Mutations in a minibinder against an Enterobacterales dual OB domain protein

The target was a dual OB-containing domain-containing protein from Enterobacterales: MRTVHQLLCLAKSWKNGGFCIAGKNDDNQWVRTITANPSNNAIFHHGNAIQPLDFFQATTINHAPQGHQTENHIIDESVIFTVNGHCAADDLDDYVDTPATLWGTGTSSNYGINDKIIIGQRVVNNSLYLIKPDDTVIVQMQNEYGTDKLRIRFSYNSDEYLLTTTDMGIQNYFREEDNRLNDGEEEELDGVSYLTISLAEPLNGGLYKVVAGVF

The starting design was a three-helix minibinder of 64 residues: MEDKELKEEILKLLESMIKDSEGFNPGQAKFMKEELEEFMKKGKDSVKEYIKLLNEFEDYLLKL

Folding the sequences together gives this model.
Amino acid sequence: MRTVHQLLCLAKSWKNGGFCIAGKNDDNQWVRTITANPSNNAIFHHGNAIQPLDFFQATTINHAPQGHQTENHIIDESVIFTVNGHCAADDLDDYVDTPATLWGTGTSSNYGINDKIIIGQRVVNNSLYLIKPDDTVIVQMQNEYGTDKLRIRFSYNSDEYLLTTTDMGIQNYFREEDNRLNDGEEEELDGVSYLTISLAEPLNGGLYKVVAGVF
Amino acid sequence: MEDKELKEEILKLLESMIKDSEGFNPGQAKFMKEELEEFMKKGKDSVKEYIKLLNEFEDYLLKL
């Protein structure tokens, strides 16, 4: 069913030459926008102006849940996204989710902390949260077999997390020559009050948790 | 680990990633499969290039 959504953008990441964009409506429901064919993603998002914290309008042709990513909606590629406002970075309290944990704890990859779920061990019916971390949010750089990877370390409800990040601002800033973190280095992020956390597609028998927005 | 053995391990991981994606996102799996076929066709020989492709596949799957 064709639907017009009014959304606050809470995540934007690179995907297939374009972007993946997710947000919440005023009923606190998440929408992850997808193209029906992944190869169309770059064409649709060419010149896309939507930025995190923009209010924007998206038109979708149907709700299309994919396993735990129950928030997926296929976009009407004939209707561009349009910006119709902006939210202040410190004004997201009404959009916050309050899960007890981020899809459970106790399973970590070699380079993360509580960063994955083993497929089949629990029922998962969502893939997106906006949360308030308990306190300090830290960016870490780690070299993994010759590749430098950025992760975000934070505490939520007293559980520690060290997660990969797709936040484009973090990636761009800490890879620029003047700001670059080298292997083993970390930096405290000032003024972060909110994180968007996403549960990604299956990888190596697991579902990885990703910091998809930093506010 | 010897370069040949590491390349074989990476190839197994790449194929496992495609298989995982086939059950969830067939369009993405097809894209990754085509990219792996092109990679193998070019006769890439260094561990560094195999690791680069592994990281690209992880980036496809570790997204929003």

The site centred on the target's loop from A200 to G205. Binder M17, L61 and L62 gathered around target L203, while binder N25 and K63 made polar contacts with target E201. The binder's third helix ran past target T147 and K149, and its terminal L64 tucked against target strand residues A11, C20, I21 and A22.

All structures and binding outcomes here were computed, not measured. Each candidate was built on and compared with the best design so far, the template.

The first candidate, F24M+E58A, was predicted to be a large setback. Binder F24, in helix 1, had lain against target Q66, H68, Q69, E201 and P202, and binder E58, in helix 3, had formed a salt bridge with target K149. Losing the ring or the charge could have mattered, but the variant could not be placed reliably on the target.

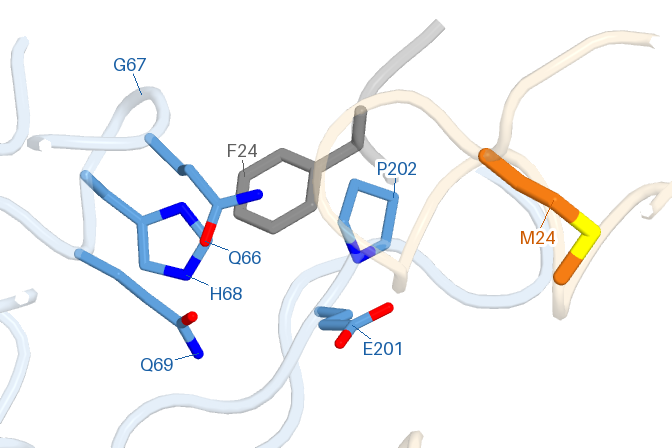
F24M overlaid on the template's pose near target Q66, H68 and P202, with the old side chain gray, the new one orange and target residues blue. Only one of the repeated predictions is pictured each time, with dashes for its possible hydrogen bonds; the text follows the consensus of the predictions, so the two can differ.

In the modelled complex, D20E+G23P was affinity-enhancing. Binder E20, in helix 1, kept the aspartate's contact with target P202 and its hydrogen bonds to the backbone of target N204 and G205, and with an extra methylene it also rested against L203 and N204. Binder position 23 had no persistent target contact before or after, though proline may have helped by stiffening the end of the helix. Both mutations entered the template.

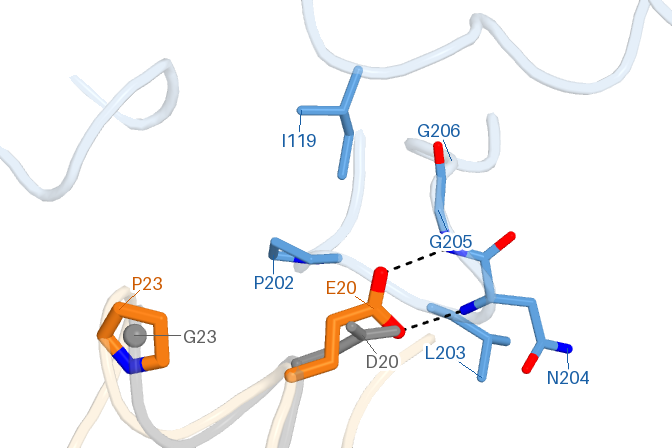
D20E and G23P, shown with the target loop from P202 to G206.

After E20N+L62F, the predicted affinity was much lower. The shorter, neutral N20 lost the binder's hold on the target's P202 to G205 stretch, and binder N25 no longer leaned on target E201. In helix 3, binder F62 still met target L203 and Y208. That pointed toward position 20, without clearing the bulkier ring.

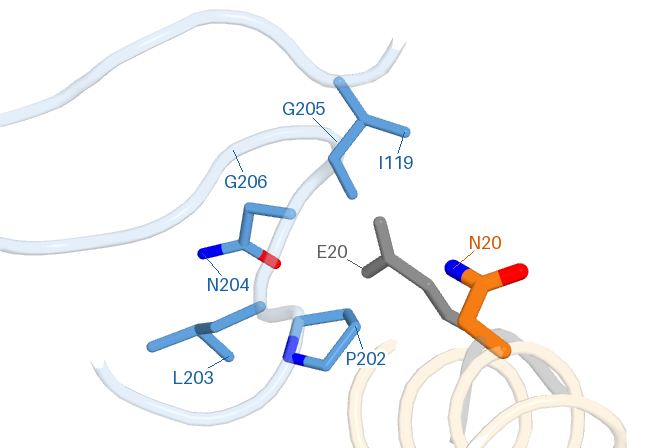
E20N beside target P202, N204 and G205.

S21Y+N55S amounted to a large computed setback. Binder S21, in helix 1, had only grazed target E201, whereas tyrosine lay against it and made a hydrogen bond. In helix 3, binder S55 kept a hydrogen bond to target K149 but lost the one to T147. Despite new polar contacts elsewhere, binder E20 slipped off target P202 and L203, and binder N25 lost its hydrogen bond to target E201. The tyrosine may have crowded its neighbours.

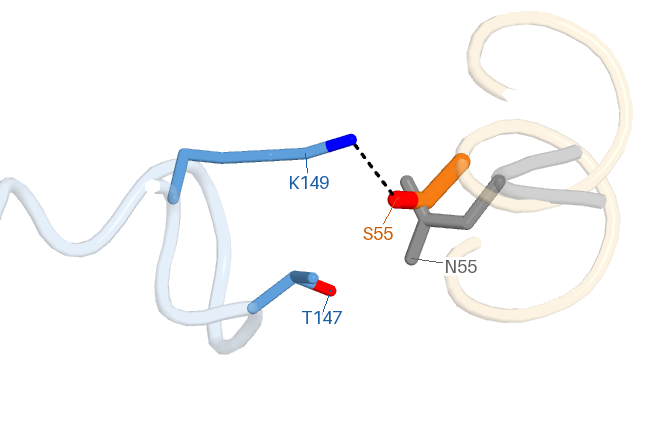
N55S with target T147 and K149.

For the bound minibinder, F24L+L61V was predicted to be strongly affinity-reducing. Binder L24 kept target P202 and made a backbone hydrogen bond to target Q66, but gave up the rest of the ring's footprint. In helix 3, binder V61 still touched target E201 and L203, yet lacked the leucine's backbone-to-backbone hydrogen bond with E201. Both positions stayed hydrophobic, so size and shape probably mattered.

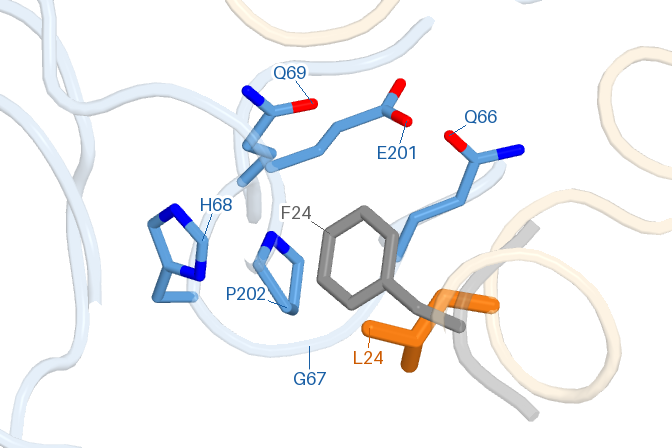
F24L among target Q66, H68, Q69 and P202.

With M17R+L62E, the expected affinity fell sharply. Binder M17, in helix 1, had covered target L203, and binder L62 had contacted both L203 and Y208. No dependable bound model emerged, but putting charges against this hydrophobic patch would plausibly carry a desolvation cost.

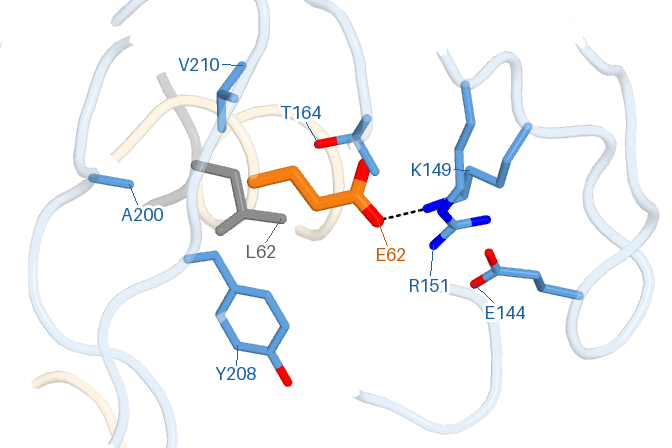
L62E with target K149, A200, Y208 and V210.

The prediction for N55A+E58F+Y60N, all in helix 3, was a major setback. Binder A55 could not keep the hydrogen bonds to target T147 and K149. Binder F58 traded the K149 salt bridge for contact with target L203, which binder L61 lost, and binder N60 only brushed target K15 and N16 where tyrosine had rested on N16. Binder D59 picked up a salt bridge to target K149, apparently too little compensation.

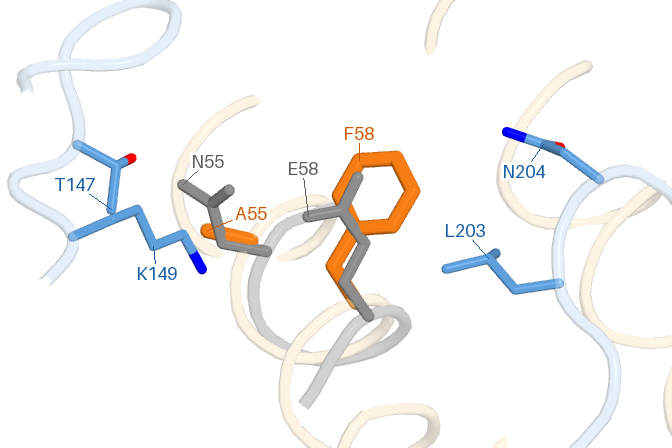
N55A and E58F near target T147, K149 and L203.

F24Q+L62I was affinity-reducing in the model, though less severely than the earlier losses. Binder Q24 hydrogen-bonded to the backbone of target Q66 and touched G67 and P202, but left H68, Q69 and E201. Binder I62 stayed on target L203 while exchanging Y208 for A200 and V210. Each seemed at most a partial substitute, and their effects could not be separated.

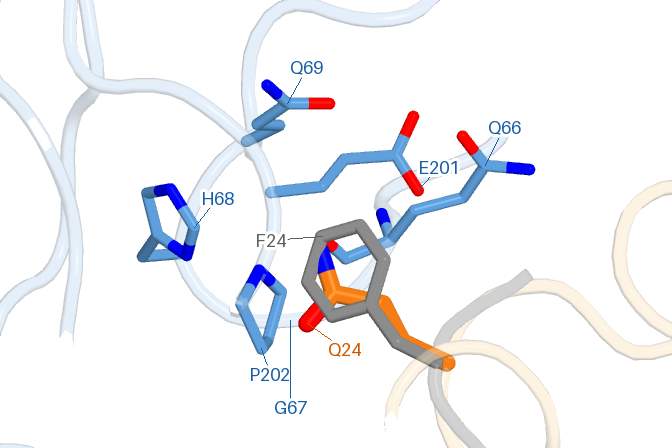
F24Q beside target Q66, G67, H68 and P202.

After F31L+N55E+L62R, the computed affinity was far lower. Binder F31, in helix 2, had touched target S39, binder N55 had hydrogen-bonded to target T147 and K149, and binder L62 had sat on target L203 and Y208. The new complex was too uncertain to read. A charge at position 62 was again a reasonable suspect.

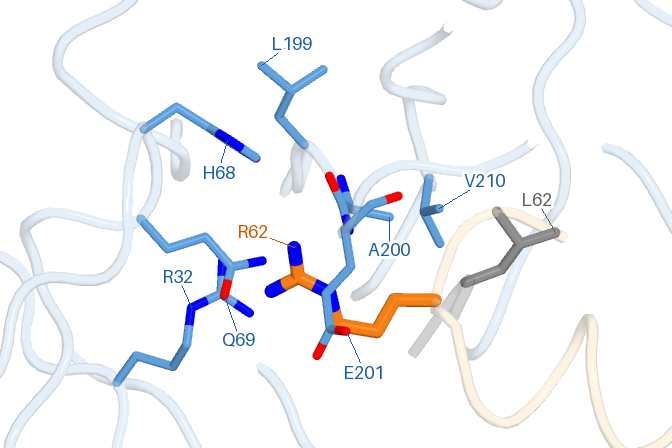
L62R superimposed on the template's pose, with target R32, A200, E201 and V210.

N25L+I51V+E58Y came out as a large predicted setback. The mutations removed the amide through which binder loop residue N25 hydrogen-bonded to target E201, and the carboxylate that paired binder E58 with target K149. Binder I51, in helix 3, had only skimmed target Y145 and T147. The polar losses offered a possible explanation, but there was no trustworthy pose to check it against.

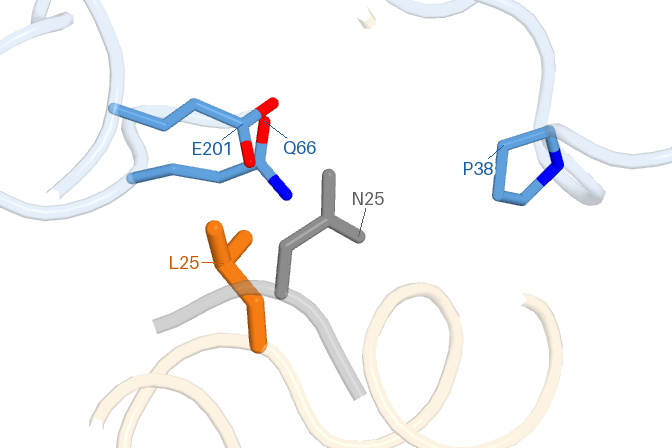
N25L overlaid on the template's pose, with target P38, Q66 and E201.

In complex with the target, S21L+L61I+K63A was predicted to enhance affinity. Binder L21 settled against target E201, which serine had hardly reached. Binder I61 preserved the backbone hydrogen bond to E201 and the contact with target L203. In the binder's tail, A63 stayed on target K15 but surrendered target C20 and the salt bridge to E201. Binder Q28 and Y60 gained hydrogen bonds to target N16 and K15, respectively, and binder F31 reached target P38. A closer overall fit may have outweighed the lost ion pair, though no single mutation could be credited. All three joined the template.

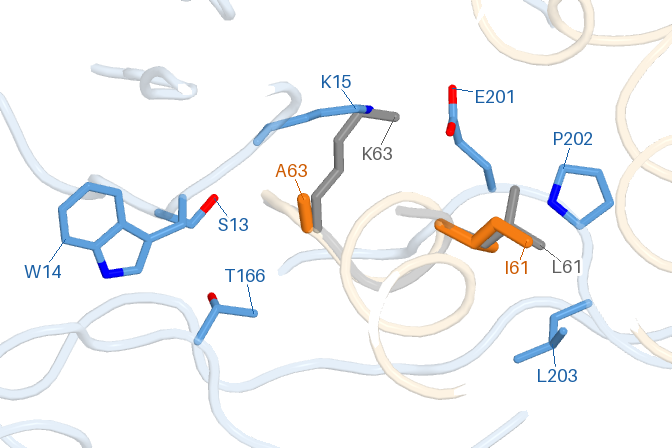
L61I and K63A with target K15, E201 and L203.

After I10T+N55S+L64V, the modelled affinity was about the same. Binder position 10, in helix 1, stayed off the interface, and binder S55 kept target K149 while losing T147. Binder V64 exchanged target I21 and A22 for A212, retaining A11, C20 and its backbone hydrogen bonds to target S13 and R32. Tolerance of N55S here cast more suspicion on S21Y in the earlier pairing. The template was kept.

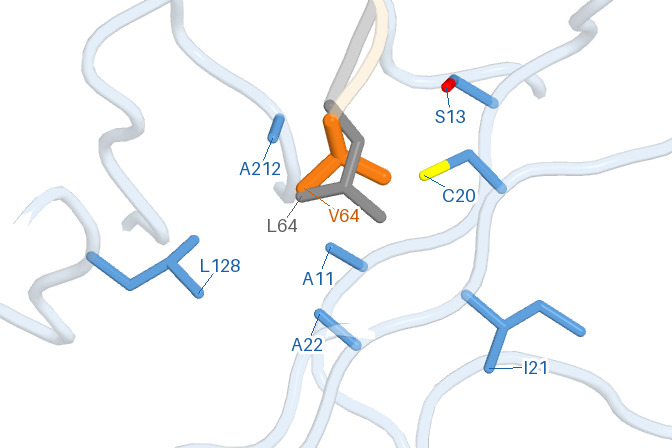
L64V among target A11, C20, I21, A22 and A212.

E9M+L13R, both in helix 1, was in sum a neutral change by prediction. Neither original residue had engaged the target consistently, nor did binder M9. Binder R13 found a hydrogen bond to target N204, while binder N55 lost its bond to target K149. A peripheral hydrogen bond competes with water and may have been worth little. Neither mutation was retained.

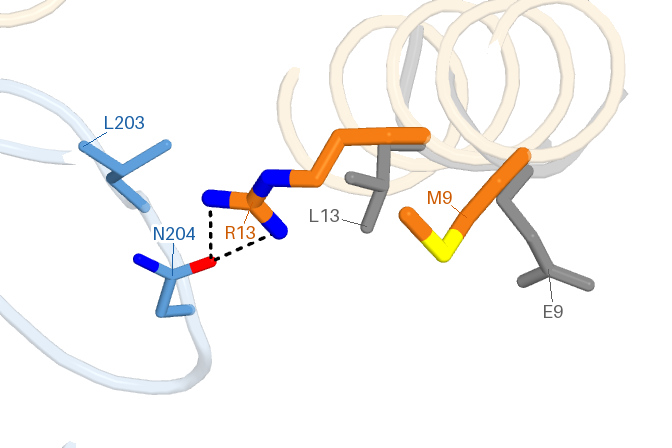
L13R and E9M, shown with target L203 and N204.

The E58R+Y60T variant was roughly affinity-neutral in the computed complex. Binder R58 put a positive charge near target K149 in place of the salt bridge, but binder D59 paired with that lysine, perhaps cushioning the reversal. Binder T60 still touched target K15, though it lost the backbone hydrogen bond there and the contact with target N16. Neither original side chain looked indispensable, and the template stood.

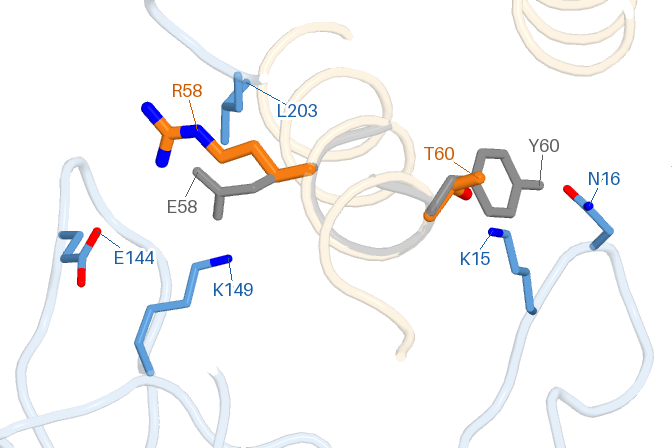
Y60T and E58R with target K15, N16 and K149.

Following L21Y+Y60F+L64R, the predicted affinity was much lower. Binder R64 abandoned the hydrophobic strand residues, target A11, C20, I21 and A22, for a salt bridge with target E201. Binder Y21 hydrogen-bonded to that glutamate as binder N25 again lost its own bond, and binder F60 shifted from target K15 and N16 to G17 and G18. The new polar contacts probably could not repay the loss of the leucine anchor and the accompanying rearrangement.

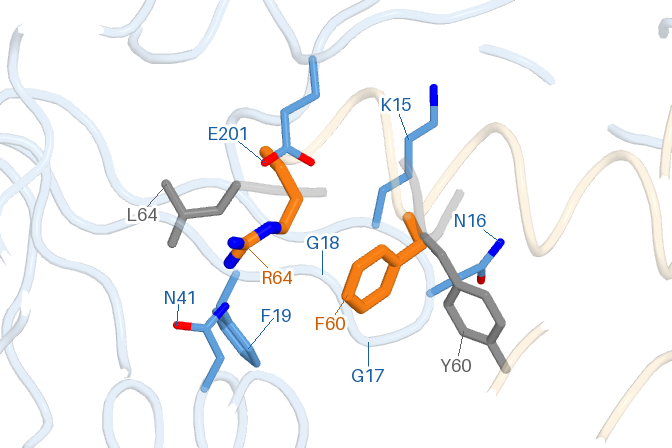
L64R and Y60F, with the old binder laid onto the new pose, near target K15, N16, G17, G18 and E201.

For L21F+Q28M+I61V, the computed verdict was a large setback. Binder F21 remained on target E201. In helix 2, binder M28 replaced a hydrogen bond to target N16 with packing against K15 and N16, and nearby binder F31 lost target P38 and S39. Binder V61 once more lacked the backbone hydrogen bond to target E201. Since isoleucine had kept it, valine's shorter reach seemed a likelier problem than its branching, although any of the three mutations could have contributed.

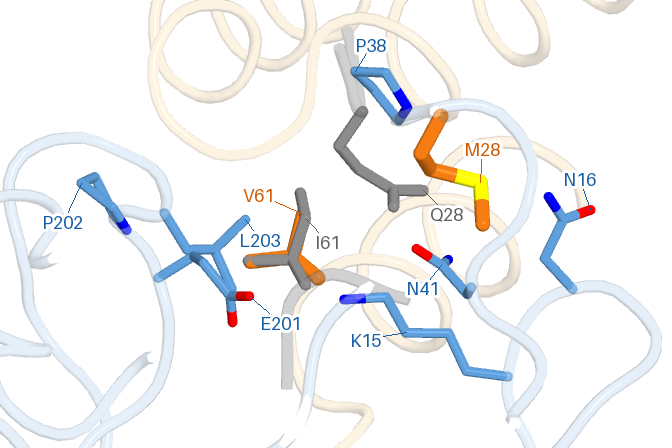
I61V and Q28M with target K15, N16, E201 and L203.

L21K+E34K+E58P was modelled as strongly affinity-reducing. Binder L21 had rested on target E201, binder E58 had paired with target K149, and binder E34, in helix 2, had made no lasting target contact. With no reliable placement, the contacts could not explain the result. Proline may have distorted helix 3, but the lysines could not be excluded.

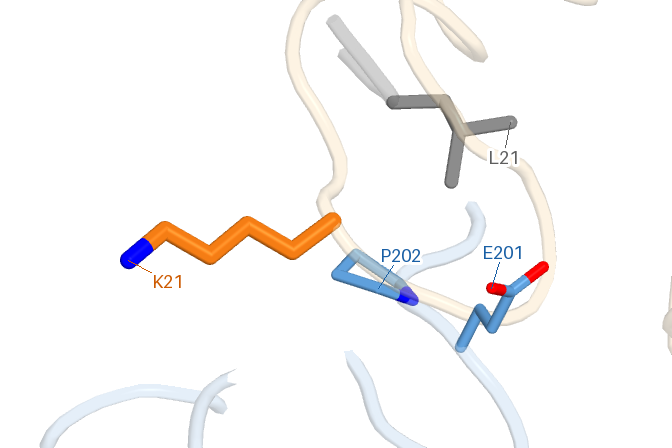
L21K superimposed on the template's pose beside target E201 and P202.

The best design carried D20E+S21L+G23P+L61I+K63A and was predicted to bind far better than the start: MEDKELKEEILKLLESMIKELEPFNPGQAKFMKEELEEFMKKGKDSVKEYIKLLNEFEDYILAL

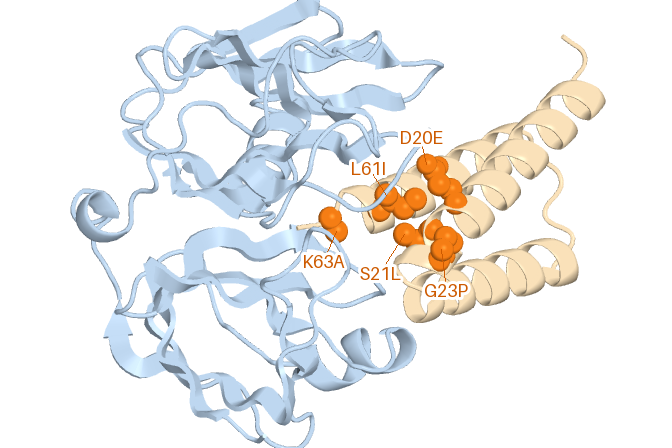
The final complex, with the target pale blue, the binder pale orange and side chains that differ from the start as orange spheres.

Taken together, the predictions favored a binder that enclosed the target's E201 to G205 loop and hydrogen-bonded to its backbone. On the binder, that meant glutamate at 20, leucine at 21, phenylalanine at 24 and asparagine at 25, with methionine at 17, isoleucine or leucine at 61 and leucine at 62 surrounding target L203. They also favored an aliphatic residue, leucine or valine, at binder position 64 against the target's strands, with binder Q28 and F31 beside target N16. Binder positions 55, 58 and 60 tolerated some substitutions, and 63 did not need its charge.

The predictions disfavored designs with a charge at binder position 17, 62 or 64, an aromatic ring at 21, asparagine at 20, no ring at 24, valine at 61 or proline within helix 3. Because mutations always came in groups, these preferences remained inferences, but added polar contacts generally did not make up for disturbed packing.